Interviewer: What is the target, and which sequences are we starting from?
Target sequence: MTETFPAFDISPVPTPELNAEPPELFHGLYGMPMFVTAPTPDLAASVDFWTRGLGFFDLFSIPGGLTHLRRWAFQDVLLVYGERPAEAPALTVSFACVLSQLDPIAAACDELVPGCTTGPRRMPWNSMELEIRTPENTRVIMTAARPWDPDSPEAEHLRGIGIEPPSE
Starting binder sequence: QKFIIYVNEENFSPEDQKMIFFLFLQFMQENQDKFEDPEELAEEFEKFMKKQMGSDADVEAEVDEDGDLHLYIKRYSHQ

Modelled complex:
Amino acid sequence: MTETFPAFDISPVPTPELNAEPPELFHGLYGMPMFVTAPTPDLAASVDFWTRGLGFFDLFSIPGGLTHLRRWAFQDVLLVYGERPAEAPALTVSFACVLSQLDPIAAACDELVPGCTTGPRRMPWNSMELEIRTPENTRVIMTAARPWDPDSPEAEHLRGIGIEPPSE
Amino acid sequence: QKFIIYVNEENFSPEDQKMIFFLFLQFMQENQDKFEDPEELAEEFEKFMKKQMGSDADVEAEVDEDGDLHLYIKRYSHQ
């Protein structure tokens, strides 16, 4: 009998249901925050896209200077006014979402900036990923867990490397 | 509830604006759980920012109908 490591059973943060509603927005600041900072030459256009397209909420602003955005409790972004080269960004940012959010996000982003999305696509680690290029040329990945099928190639691969796939 | 900070841009560099944001973070870490009333929070934030900016700035805060805080900072510079 082959032993496997129960990686998914020991997570201190449970995976939400595939269609879970986001937690109620906390309007304050967490004690140990992390911010992703991205420069933009057009703050108003970027804020509009991140709020209406990506579903972030605007918590703090200095108009023309910077805006603090948040979604899903902990996903914080600081957009700052600044020049941006035309080349691809040096940093890709990934945000987790639930599976039911991917298609609405893709539709909202594509409506605002046609052609800005790639995917969603199924990944070998059993997620779906949506790639978005924002107006300020930030590369964003929205990643959502899929339900596990124990007979799937993804589940078989995990067992092959000694990791027990999630169970019901 | 949002926080919106208005500055006279000619006297606040991008670095100064980032400092205002970090001062806001410091204030919220120390005070966000102490006040239920948005007006009391606004008064305390105004007092905090006046202390930080010193005598060469005017600072006023107000709370709008939606509960959002508006803080106005006007800094006077030497020519």

Designer: The target is a glyoxalase/fosfomycin resistance/dioxygenase domain-containing protein, and the binder is a 79-residue minibinder. Both the structures and the verdicts on binding here come from a prediction model's confidence in the interface; nothing has been measured in a lab.

Interviewer: What does the site look like?

Designer: It is mostly greasy. The target's strands offer F60, I62, L66 and L78, with H68 among them, and its loops add L29, P33, F35 and P63. D58 puts a negative charge at one edge. The binder lays its first residues along the target's strand, where F3 and I5 pair backbone to backbone with L59 and S61. Its first helix packs F21, F24 and L25 onto the greasy surface.

Interviewer: Would you expect K2D, I4V and E9D together to help this binder engage the target?

Designer: No, they should hinder it badly. In the parent, K2 lies against the target's D58, I4 packs on P63 and E9 grazes P63 and G64. The mutant has no reliable predicted placement, so its new contacts can't be read. D2 would put a negative charge near D58, a likely part of the trouble. The parent stays.

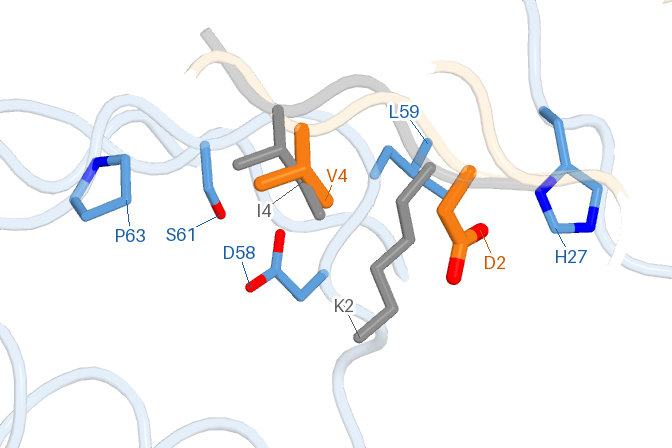
K2D and I4V near the target's D58 and P63, with the old side chains in gray, the new ones in orange and the target's residues in blue. Throughout, dashed lines are the polar contacts of just the one model drawn; the text counts only contacts that most of the models share.

Interviewer: If it isn't too much trouble, could you let me know whether K2L with Q29L is likely to hurt the interaction with the target?

Designer: Yes, it likely hurts it. L2 still packs on the target's D58 and reaches L59, and L29 gains a hold on the target's own L29. But the binder's I5 loses I62. Leucine also gives up the positive charge beside D58, which may matter. The parent is kept.

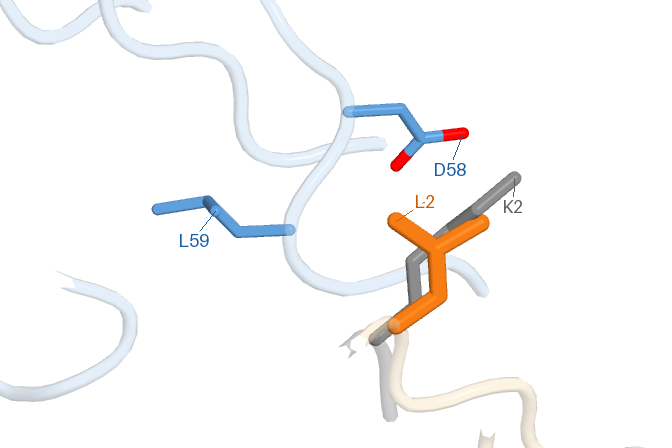
K2L beside the target's D58 and L59.

Interviewer: Explain how Q1S, K2N and F24S change binding to the target.

Designer: They are predicted to erode it. S1 keeps its backbone hydrogen bond to the target's H27, as that bond doesn't need the side chain. N2, shorter and uncharged, only brushes D58 and L59. S24 still touches F60, but a small polar side chain probably covers that aromatic ring less well than phenylalanine. The three can't be separated, and the parent stands.

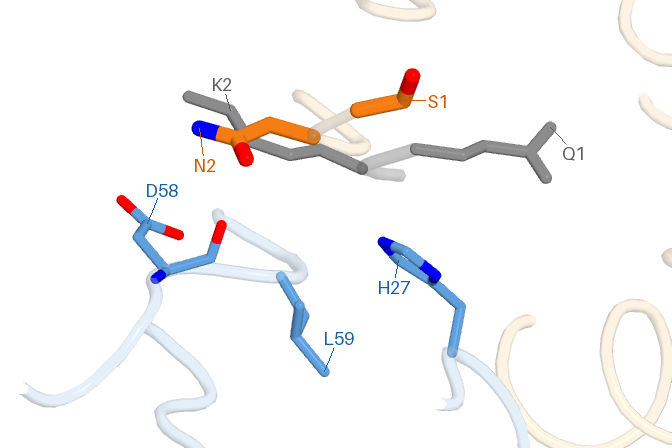
Q1S and K2N near the target's H27, D58 and L59.

Interviewer: Does the set K2R, E60S and A61G reduce binding to the target?

Designer: No, predicted binding holds about level. R2 keeps the positive charge, forms a salt bridge with the target's D58 and also packs on L59. Positions 60 and 61 lie on a binder strand that doesn't steadily touch the target, before or after. Arginine seems to do lysine's job here without adding to it, so the parent isn't replaced.

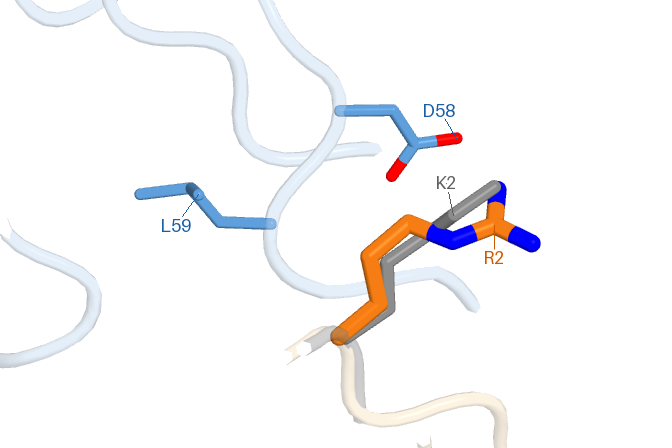
K2R facing the target's D58 and L59.

Interviewer: What consequence do K2F and F3Y have for the binding of the binder to the target?

Designer: Binding becomes much weaker, by the prediction. F2 leaves D58 and packs on L59 instead. Y3 keeps the backbone pairing with L59 and S61 but loses its packing on F60. An uncharged ring at position 2 has nothing to offer D58's charge, which may be part of the cost. The parent remains.

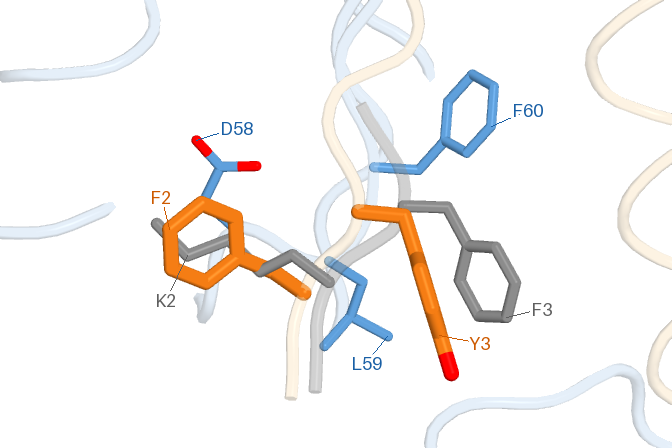
K2F and F3Y near the target's D58, L59 and F60.

Interviewer: Weaker or stronger: the binder with Y6F, F24I and L25A?

Designer: Much weaker, as modelled. In the parent, Y6 packs on the target's P63, F24 on F60, and L25 on L29 and F35. The mutant isn't placed with any confidence, so we can't see what replaces those contacts. Alanine is probably too small to fill leucine's place between L29 and F35, though the other two changes may share the blame. The parent stays.

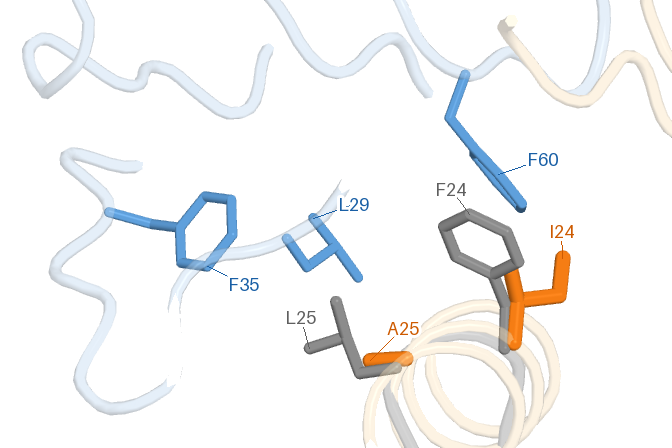
F24I and L25A near the target's L29, F35 and F60, with the mutant laid onto the earlier design's pose.

Interviewer: Would you expect Q29I and Q32L to help this binder engage the target?

Designer: No, they should hinder engagement severely. Q29 only skims the target's Y30 and G31, but Q32 packs on G28 and its side chain hydrogen-bonds to the backbone of L29. Leucine can't make that bond, a plausible reason for the drop. The mutant's predicted pose is too uncertain to show more, and the parent is unchanged.

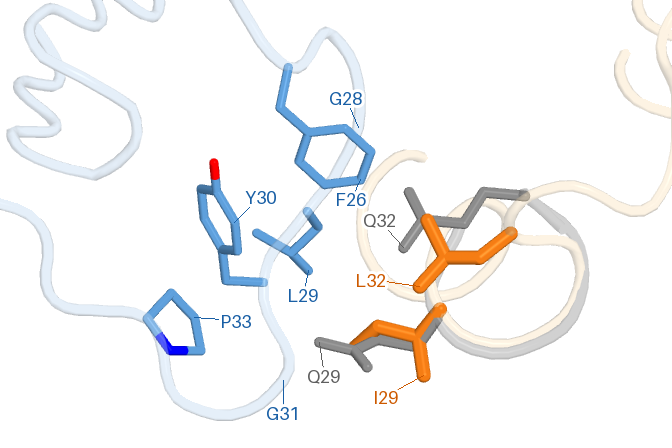
Q29I and Q32L near the target's G28, L29, Y30 and G31.

Interviewer: Could you tell me whether F3Y, E9N and F24D are likely to hurt the interaction with the target?

Designer: Yes, they likely hurt it. Y3 keeps its backbone pairing and its packing on the target's F60, and D24 still touches F60 too. N9 loses E9's light contact with P63 and G64, and the unchanged I20 comes off I62. A charged side chain is probably a poor partner for greasy F60, but the changes came together. The parent holds its place.

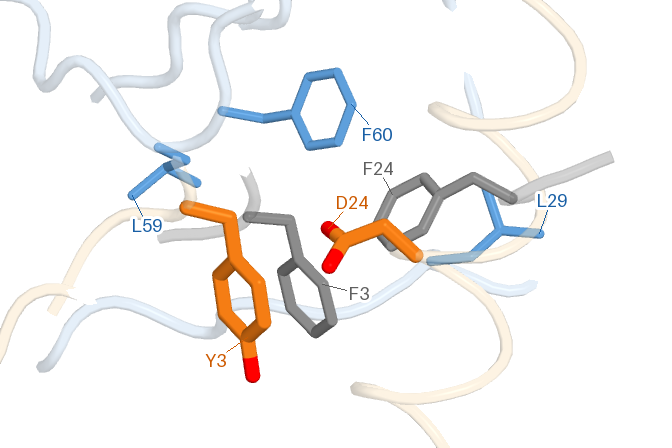
F3Y and F24D near the target's L29, L59 and F60.

Interviewer: Explain how I5V and Q26R change binding to the target.

Designer: They are predicted to boost it. V5 repeats what I5 did: it packs on the target's F60 and I62 and pairs its backbone with S61. Position 26 has no steady contact either way. So the contacts don't explain the gain, and neither change can be credited alone. This mutant becomes the parent, carrying V5 and R26.

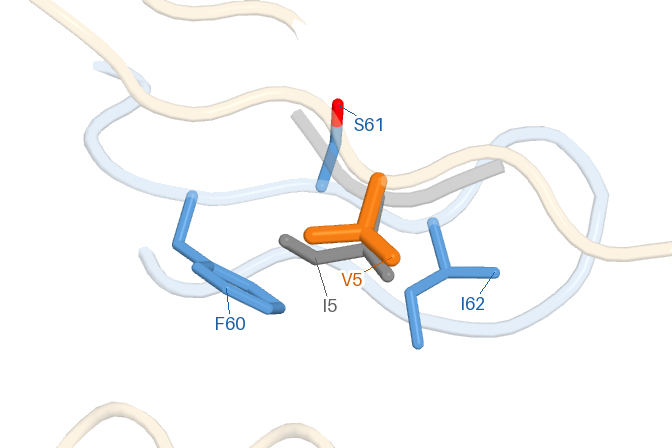
I5V against the target's F60, S61 and I62.

Interviewer: On that new parent, do F3L, F24Y and Q29I reduce binding to the target?

Designer: Yes, they are expected to reduce it. All three positions keep their contacts: L3 and Y24 on the target's F60, I29 on L29. The visible loss is next door, where the binder's L25 no longer packs on F35. L3 also swaps an aromatic ring for a smaller side chain against F60, which may cost something. The V5/R26 parent stays.

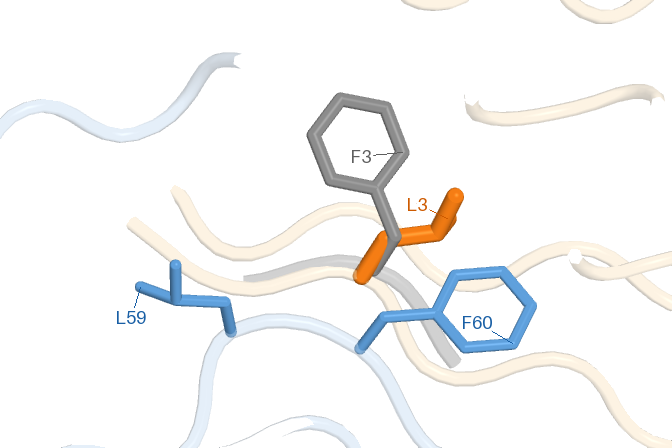
F3L near the target's L59 and F60.

Interviewer: What consequence do V5T, F21L and Q29L have for the binding of the binder to the target?

Designer: Binding becomes far weaker in the prediction. T5 loses I62, and L21 loses F35 while keeping F60, L66, H68 and L78. Q32 also drops its hydrogen bond to the backbone of L29. F22 picks up F35, but that doesn't rescue the mutant. Leucine is smaller than phenylalanine and has no ring, so it probably fills this pocket less well. The parent is retained.

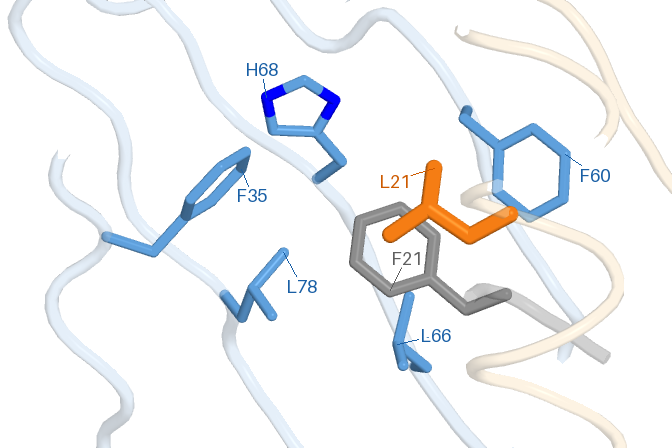
F21L among the target's F35, F60, L66, H68 and L78.

Interviewer: Weaker or stronger: the binder with I20L and M28F?

Designer: Weaker, by the prediction. L20 still packs on the target's I62, and F28 now packs on G28, where M28 had only a light touch on H27 and G28. Meanwhile Q32 loses its hydrogen bond to the backbone of L29. The bulkier F28 may disturb that neighborhood, but this is a guess. The parent carries on.

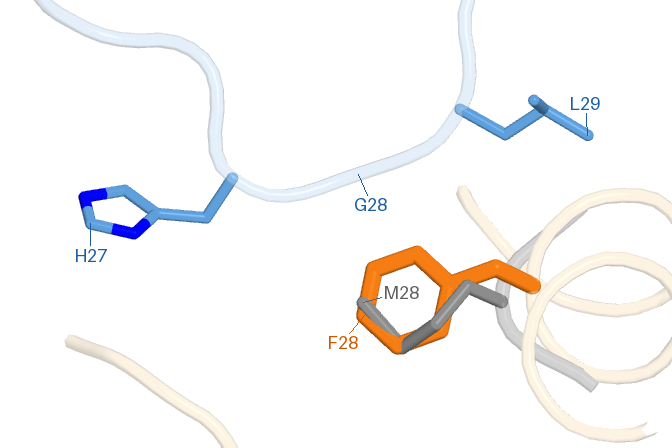
M28F near the target's H27, G28 and L29.

Interviewer: Would you expect E9Q and F21Y to help this binder engage the target?

Designer: No, predicted engagement seems unaffected. Q9's side chain gains a hydrogen bond to the backbone of P63, and Y21 gains one to H68. Against that, Y21 gives up F35, and so does the binder's L25. Tyrosine keeps the ring and adds a polar group, so gains and losses may roughly cancel. The parent is not replaced.

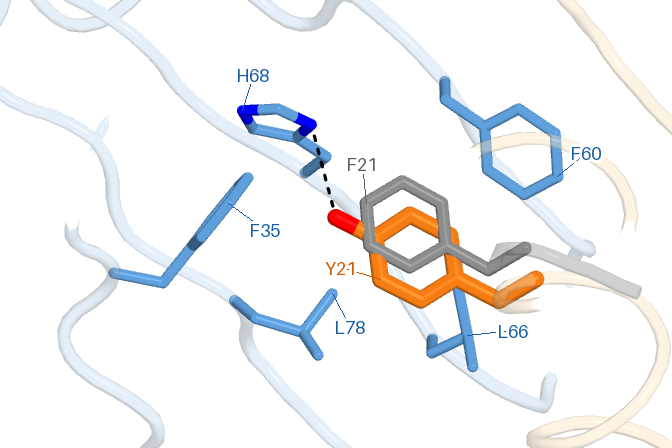
F21Y among the target's F35, F60, L66, H68 and L78.

Interviewer: Is Y6P with I20V likely to hurt the interaction with the target?

Designer: No, it should actually help. P6 still packs on the target's P63, and V20 still packs on I62. Around them, V7 gains I62 and M28 gains H27, while Q1 loses its bond to H27 and F3 its packing on F60. Q32 shifts its hydrogen bond from L29's backbone to G28's. That is a mixed ledger, and it doesn't settle why the prediction improves. The parent now also carries P6 and V20.

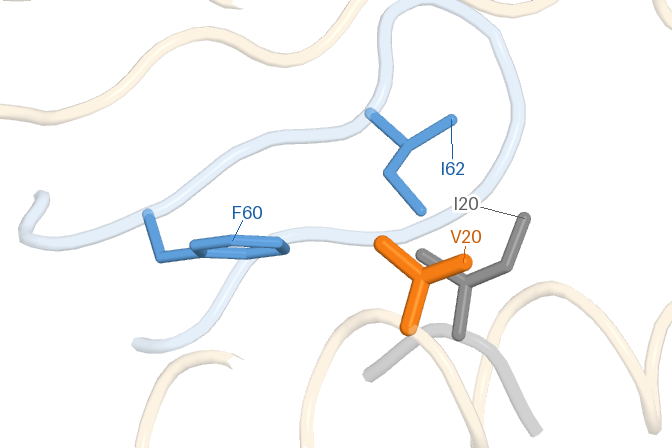
I20V near the target's F60 and I62.

Interviewer: Explain how Q17F, L25F and Q29I change binding to the target.

Designer: They are predicted to boost it. F17 keeps I62 and adds G65, F25 keeps L29 and F35 and adds P33, and I29 stays on L29. F3 regains F60 and Q1 its bond to H27, though P6 lets go of P63. Larger greasy side chains probably suit this surface, but the three gains can't be divided. All three changes are carried forward.

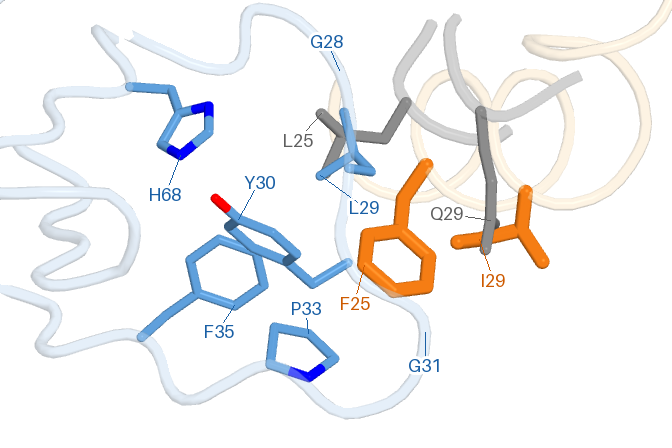
L25F and Q29I near the target's L29, P33 and F35.

Interviewer: So which design is the best overall?

Designer: That last mutant, which is predicted to be far better than the starting design.
Final binder sequence: QKFIVPVNEENFSPEDFKMVFFLFFRFMIENQDKFEDPEELAEEFEKFMKKQMGSDADVEAEVDEDGDLHLYIKRYSHQ

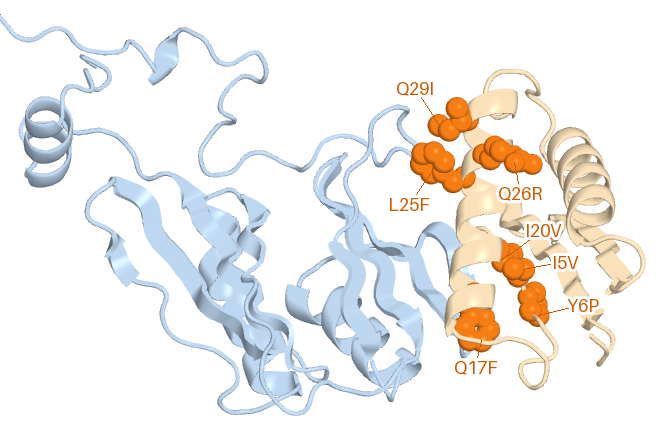
The whole final complex, with the target in pale blue, the binder in pale orange and the side chains that differ from the start as orange spheres.

Interviewer: What does this target want from a binder?

Designer: The predictions favor an aromatic, greasy helix face. Position 21 wants a ring: phenylalanine or tyrosine holds up, while leucine appears in a much weaker mutant. Phenylalanine is the safest choice at 24, since isoleucine, serine, aspartate and tyrosine all appear in losing mutants, always with other changes. Position 25 wants bulk against L29 and F35. Leucine serves, phenylalanine is in the best design, and alanine is in a poor one.

On the leading strand, keep a positive charge at 2 to face D58, keep phenylalanine at 3 over F60, and prefer valine at 5. Valine at 20 and phenylalanine at 17 both suit I62 in the best design. Q32 is worth keeping for its hydrogen bond to the loop backbone, though its partner can shift.

Avoid a negative charge near D58, and be wary of small or polar side chains facing F60 and F35. Position 29 is less clear, because isoleucine appears in both losing and winning mutants. Most changes came in groups, so treat these as leanings to test one at a time.